Mutations in a minibinder against a PLAT domain-containing protein

The target is a PLAT domain-containing protein, or one domain of it.

Target sequence: MAIATRTLKDTKIATGSGAAGGKVTVLVNMNDNTTADSLVVDASGLAGHANGAKLDITRIWWALVQGTADDNTGWASLYFEGDTDVTAINLAGTGHYDGTAGKIENSATNTGATSGDIKLSAYGVSGYVMIELRKDESFTA

Starting binder sequence: MKKRKKNREEFREAIRNVIMIARELKDVKPEDLLEMLIDFLSFYSDDDELEEFQELFEDKEEFFEDDDLDGFVEFLEEFLKQ

Structure prediction before any mutation:
Amino acid sequence: MAIATRTLKDTKIATGSGAAGGKVTVLVNMNDNTTADSLVVDASGLAGHANGAKLDITRIWWALVQGTADDNTGWASLYFEGDTDVTAINLAGTGHYDGTAGKIENSATNTGATSGDIKLSAYGVSGYVMIELRKDESFTA
Amino acid sequence: MKKRKKNREEFREAIRNVIMIARELKDVKPEDLLEMLIDFLSFYSDDDELEEFQELFEDKEEFFEDDDLDGFVEFLEEFLKQ
Repeated sequence: MAIATRTLKDTKIATGSGAAGGKVTVLVNMNDNTTADSLVVDASGLAGHANGAKLDITRIWWALVQGTADDNTGWASLYFEGDTDVTAINLAGTGHYDGTAGKIENSATNTGATSGDIKLSAYGVSGYVMIELRKDESFTA
Repeated sequence: MKKRKKNREEFREAIRNVIMIARELKDVKPEDLLEMLIDFLSFYSDDDELEEFQELFEDKEEFFEDDDLDGFVEFLEEFLKQ
């Protein structure tokens, strides 16, 4: 069962490989979902994508409540896809990652390159996650 | 629809979070923010409370047609004062 995901913003790096651009904002809506490994960012579909391009998480806003399941529920996990997926952050309740501790960098290994995809697993949860991402230098304008 | 325990503080926190999103991102649309709140509310409130919240926006089409994010935020701030 799919989680509802929308890309709200996808900007290019304004002048070639400059450091000043390339933001992505994604909204994820969940409605009593228990869903593993849902694709919430398809990096290959983003403006300026190139082989091996990655996205780092700069800010997150979330509000989550437990759905109808009783056991070990009411939370979600964000992952960077790779040869082995790398957990970015686990989310429960209502909160905000404002980026003052630094961005959450995509450290996943991608033998043969590409990926940069971000996935979410939902564990009996309703609510939303809003994710702000920054394109790394591998993206082009 | 399976009923959840009411917790008005959780809903109020979600509204504050949406206000924060609107202030920090600036270019999000009111309709997406409302959808966020409706999905949240649908699982901890009964059907009457959800309908009452949705009805608050029946005469607010301008928020969504004009992408009036500031007006939407002001409305939510007034709602929180209740």

All structures and outcomes here are computational predictions, and none comes from an assay.

The first step is D32->S, in binder helix 2, where D32 forms a salt bridge with target R6. If the binder takes on this mutation, its engagement with the target is predicted to be impaired. The variant has no reliable pose, but serine is short and uncharged, so loss of the charge pair is a likely cause. The starting design remains the parent sequence, the best so far and the base for the next step.

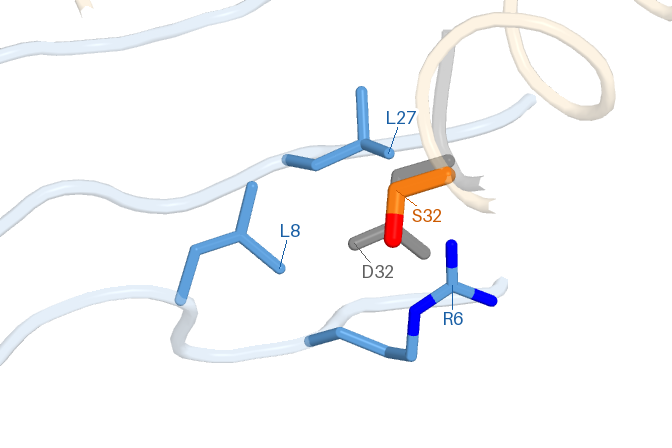
D32->S overlaid on the earlier pose near target R6, L8 and L27, with the old side chain gray, the new one orange and target residues blue. Only one of the repeated predictions is pictured each time, with dashes for its possible hydrogen bonds; the text follows the consensus of the predictions, so the two can differ.

F43->H changes a helix 2 residue that lies against target N31 and S126. The binder bearing it is predicted to far outperform the parent sequence. H43 keeps both contacts and adds a hydrogen bond to N31, suggesting that this polar patch suits histidine better than a purely hydrophobic ring. The mutation is carried forward.

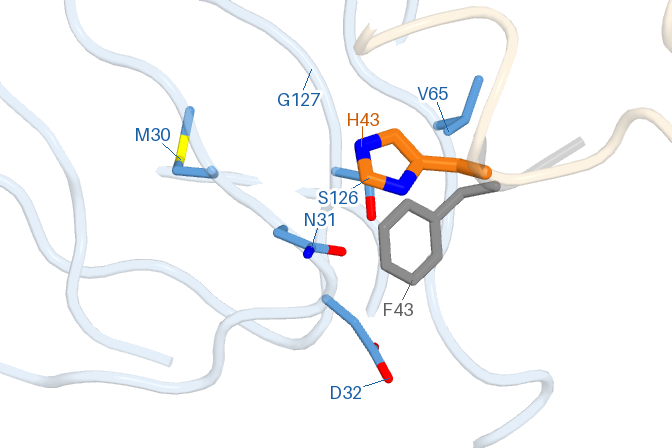
F43->H with target M30, N31, D32, V65, S126 and G127.

N17->Y/E24->A alters helix 1. N17 touches target T94 and hydrogen-bonds to Y128 and the G95 backbone, while E24 pairs with target R59 and contacts W61 and H96. The change sharply decreases the binder's predicted affinity, and no dependable pose emerges. Crowding by tyrosine or the missing charge pair could each be responsible.

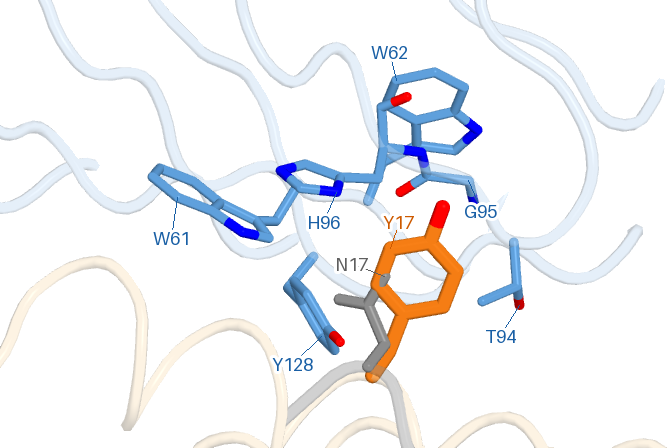
N17->Y overlaid on the earlier pose, with target W61, W62, T94, G95, H96 and Y128.

In K6->R/D39->N, binder K6 in helix 1 has no lasting target contact, and D39 in helix 2 only grazes target N29. The pair leaves the modelled hold on the target tighter. Binder R6 still makes no consistent contact, whereas N39 settles against target N29 and G127. A neutral amide may fit there better than a carboxylate, although neither mutation is tested alone. Both join the parent sequence.

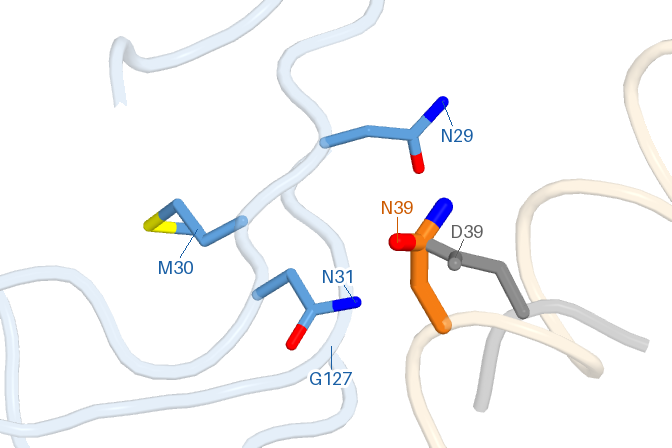
D39->N with target N29, M30, N31 and G127.

E13->L/A14->G replaces helix 1 neighbors: E13 rests on target T94, and A14 brushes target A63, T94 and Y128. This variant's computed grip is much looser than before. L13 still reaches T94, G14 only skims Y128, and binder N17 trades its backbone partner on the target from G95 to W62. Glycine may destabilize the helix, but its share of the loss is unknown.

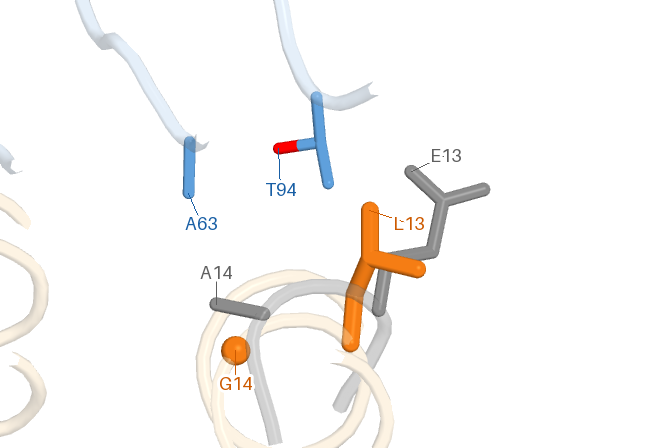
E13->L/A14->G with target A63 and T94.

M20->P/F40->N affects both helices. M20 lies on target W61 and H96, and F40 covers target A63, L64 and V65. The predicted effect is to reduce binding greatly. P20 hardly reaches W61, and N40 shifts to target G127 and Y128. Proline probably distorts helix 1, while asparagine is a poor substitute on a hydrophobic patch.

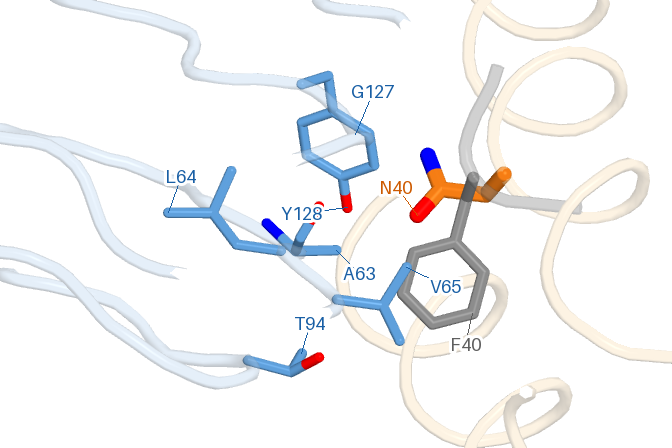
F40->N with target A63, L64, V65, T94, G127 and Y128.

Y44->F removes the hydroxyl from a binder loop residue that leans on target V65. With this mutation, engagement is expected to be preserved. F44 keeps the contact, so the hydroxyl appears dispensable. Binder H43 gains contacts with target V65 and Q66 without clear benefit, and the parent sequence retains Y44.

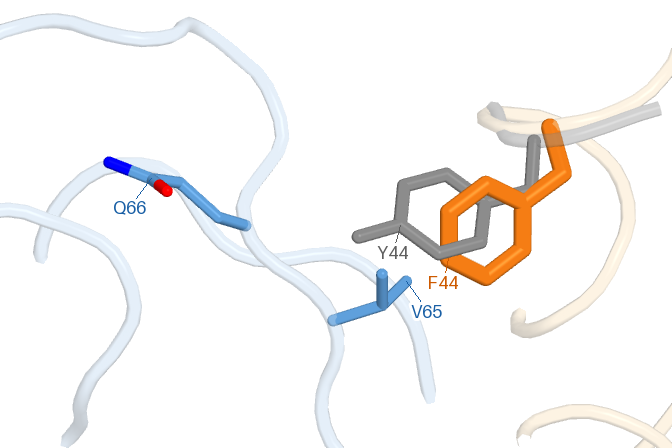
Y44->F with target V65 and Q66.

N17->Y/Y44->F combines that substitution beside target V65 with replacement of the asparagine that links target T94, G95 and Y128. The binder bearing both is predicted to fall far below the parent sequence, and its placement is uncertain. Because Y44->F alone is neutral, Y17 is the likely cause, perhaps being too bulky for the site.

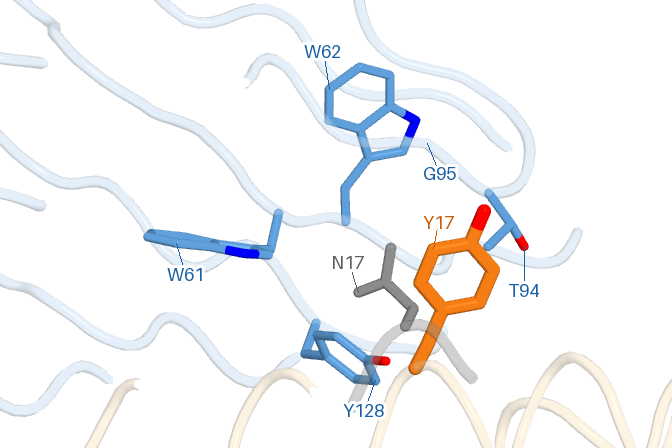
N17->Y with target W61, W62, T94, G95 and Y128.

N17->Y/N39->E pairs the same helix 1 mutation with a change to the residue resting on target N29 and G127. Predicted affinity decreases steeply, with no trustworthy pose. The result matches the other Y17 variants and so says little about glutamate at 39.

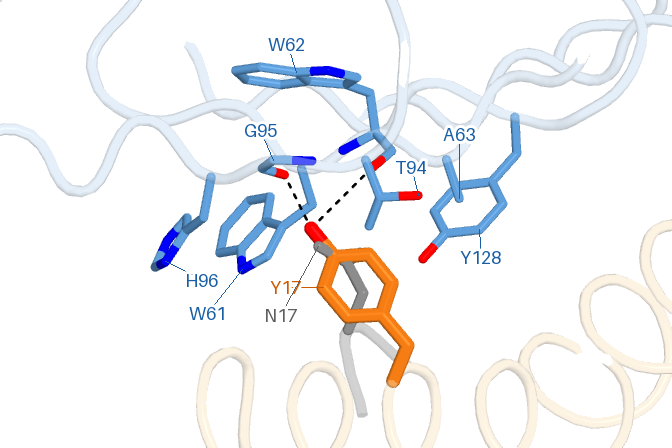
N17->Y with target W61, W62, A63, T94, G95, H96 and Y128.

E13->K/I21->T changes the helix 1 residue on target T94 and the isoleucine that sits among target W61, Y128 and M130. The mutations leave the modelled hold much looser. K13 still touches T94, and T21 keeps W61 and M130 but loses Y128. A smaller, polar side chain probably fills this hydrophobic site poorly, though the charge reversal at 13 may also contribute.

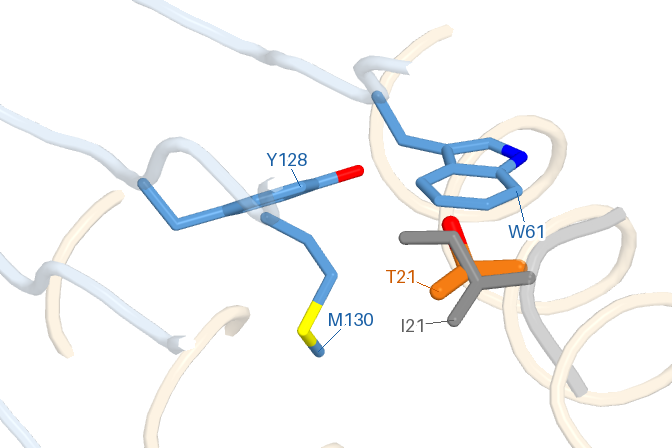
I21->T with target W61, Y128 and M130.

In V28->Y/F40->L, binder loop residue V28 lightly touches target L8 and M130, and F40 spans target A63 to V65. The variant's predicted grip is far looser, and no pose can be assigned with confidence. Tyrosine may crowd the loop, or leucine may cover the patch less fully than phenylalanine.

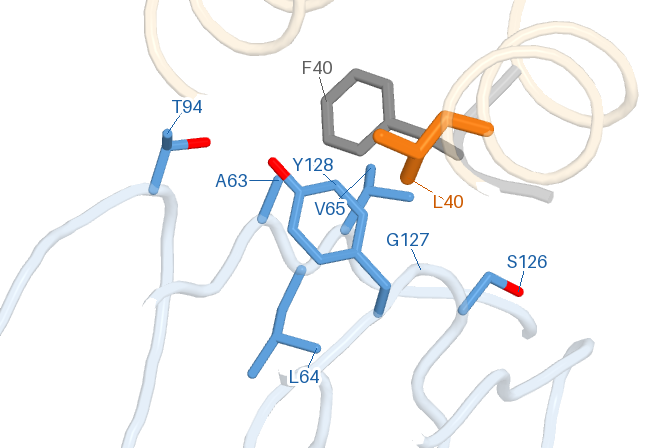
F40->L with target A63, L64, V65, T94, S126, G127 and Y128.

E24->H/S42->Q replaces the glutamate that pairs with target R59 and lies on W61, along with a helix 2 serine hydrogen-bonded to target N31. The computed effect is a large reduction in binding. Q42 keeps the hydrogen bond and H24 stays on W61, but the salt bridge disappears, making it the likelier source of the loss.

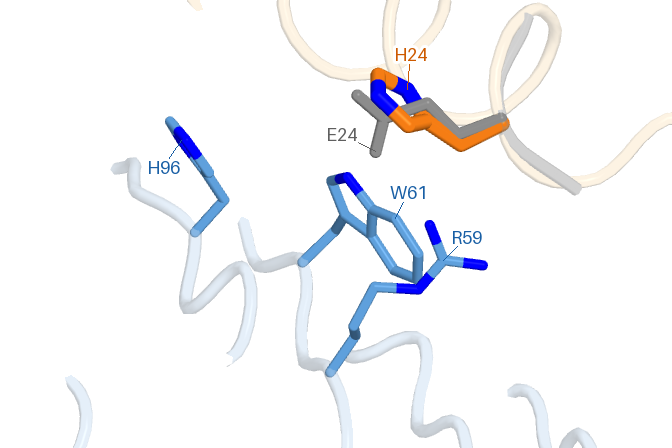
E24->H with target R59, W61 and H96.

A14->D/E24->D puts aspartate at two helix 1 positions, one in light contact with target A63, T94 and Y128, the other engaging target R59 and W61. Engagement is predicted to be severely impaired. D14 makes no stable contact, and D24 hydrogen-bonds to R59 and W61 without forming the salt bridge. Binder N17 also loses target T94, G95 and Y128. Aspartate may be too short at 24, and its charge at 14 may disturb the neighboring contacts.

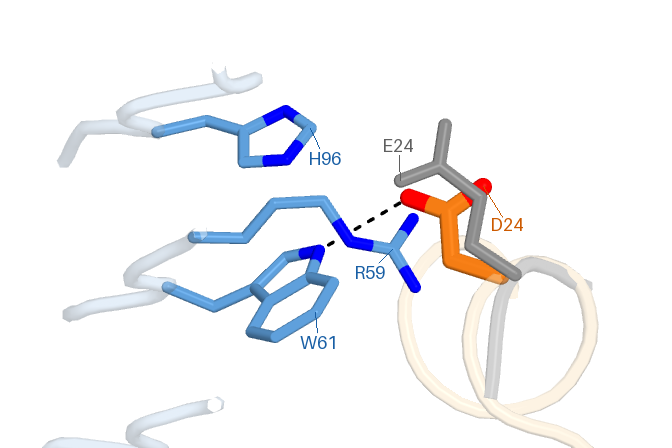
E24->D with target R59, W61 and H96.

A14->F enlarges only the alanine facing target A63, T94 and Y128. The binder bearing it is expected to underperform the parent sequence by a wide margin. Its pose is unresolved, and the simplest inference is that the gap has no room for a ring.

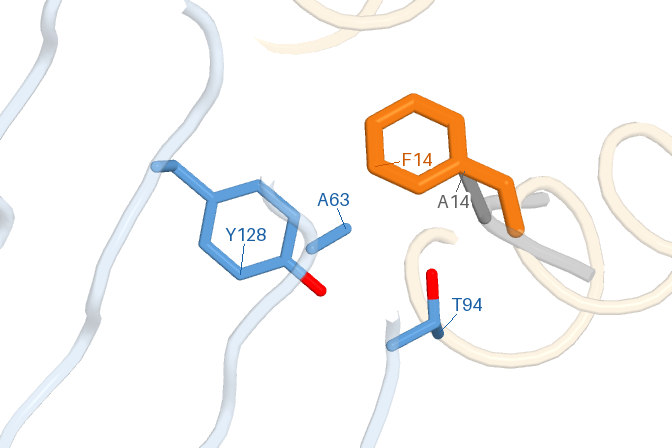
A14->F with target A63, T94 and Y128.

E35->A shortens a helix 2 residue that, in this parent sequence, only grazes target R6 and N29. The change decreases predicted affinity. A35 has no persistent contact, and binder N39 loses target G127. E35 forms a salt bridge with target R6 in the starting design, so its charge may help even when the contact is loose.

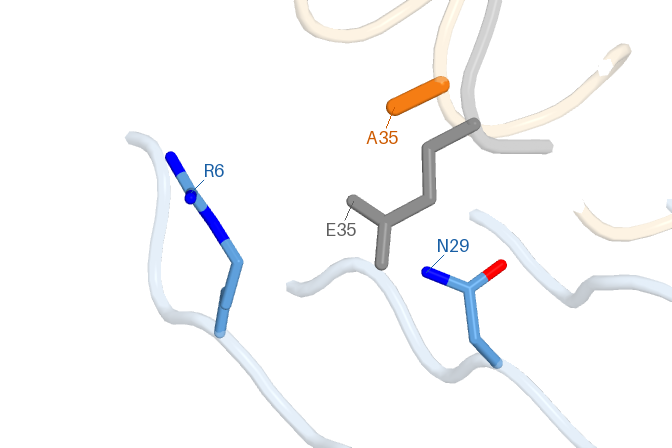
E35->A with target R6 and N29.

In D27->E/H43->G, binder loop residue D27 touches target K9, while H43 now lies against target D32 and G67 and hydrogen-bonds to the T68 backbone. The pair leaves the predicted hold tighter. The longer E27 reaches target L8, K9 and T25, with a hydrogen bond to T25. G43 only skims the surface, and binder N39 gains target M30. The added reach at 27 is a plausible but unisolated cause, and the histidine contacts appear not to be essential. Both mutations are carried forward.

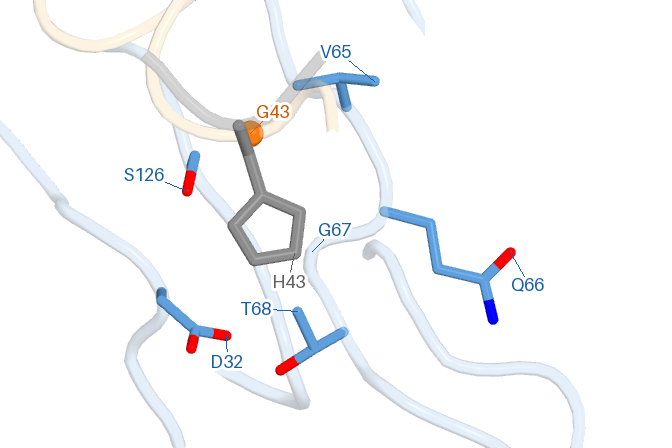
H43->G with target D32, V65, Q66, G67, T68 and S126.

N17->V/V18->T changes the helix 1 asparagine that contacts target T94, G95 and Y128, and the adjacent valine on Y128. The variant's modelled grip is about as tight as before. V17 lies against target W61 and T94, while T18 takes over hydrogen bonding to Y128. The mutations may compensate for each other, and a compact residue at 17 seems tolerable where tyrosine is not. The parent sequence is unchanged.

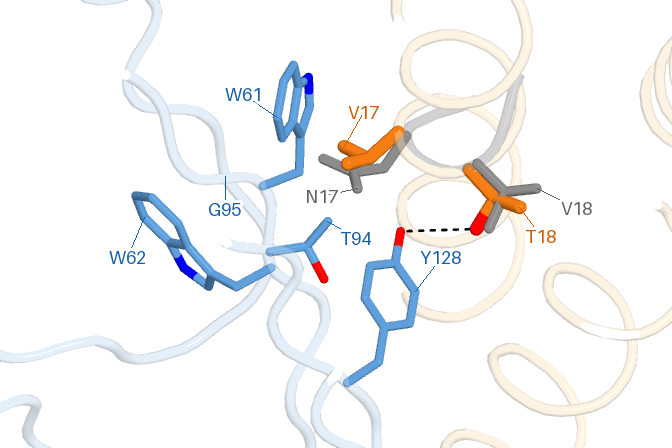
N17->V/V18->T with target W61, W62, T94, G95 and Y128.

I21->K/N39->H replaces the isoleucine among target W61, Y128 and M130 and the asparagine on target N29, M30 and G127. The predicted result is to reduce binding substantially. H39 keeps its neighbors and adds target N31 and a backbone hydrogen bond to G127. K21, however, retains only a glancing contact with W61, and binder V18 and M20 lose Y128 and W61, respectively. A charge in the hydrophobic site probably outweighs any gain at 39.

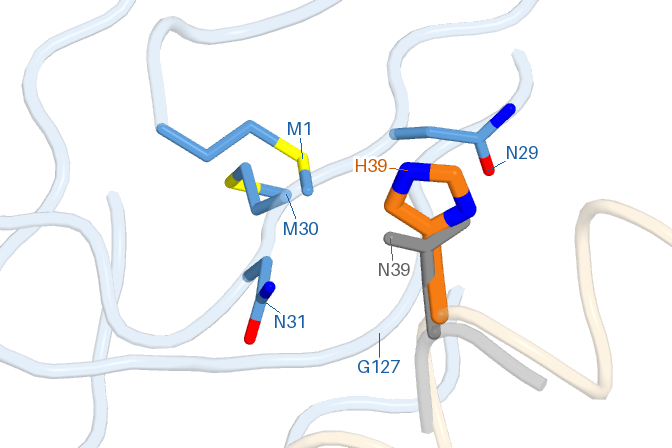
N39->H with target M1, N29, M30, N31 and G127.

The best design overall is K6->R/D27->E/D39->N/F43->G relative to the start. It is predicted to bind far better than the starting design, and its interface is modelled with confidence.

Final binder sequence: MKKRKRNREEFREAIRNVIMIARELKEVKPEDLLEMLINFLSGYSDDDELEEFQELFEDKEEFFEDDDLDGFVEFLEEFLKQ

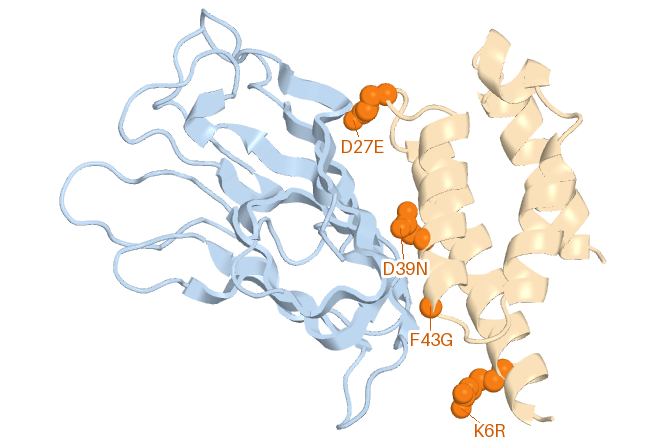
The final complex, with the target pale blue, the binder pale orange and side chains that differ from the start as orange spheres.

The predictions favor a binder that covers the target's strands with hydrophobic side chains: M20, I21, L25 and M36 around target W61, Y128 and M130, and F40 on target A63 to V65. Either tyrosine or phenylalanine serves at binder 44, beside target V65. Around this core they favor acidic residues, with E24 reaching target R59, D32 and E35 facing target R6, and E27 extending toward target K9 and T25. Neutral polar groups suit binder 39 and 42, near target N29 and N31. Position 43 does better with histidine than phenylalanine and accepts glycine alongside E27.

The predictions also favor keeping alanine at binder 14 and a compact residue at 17, with a hydrogen bond to target Y128 from 17 or 18. They disfavor rings at 14 and 17 and removal of the acids at 32 and 35. On the weaker evidence of paired mutations, they also disfavor polar or charged residues at 21, glycine or aspartate at 14, proline at 20, and replacement of E24 or F40.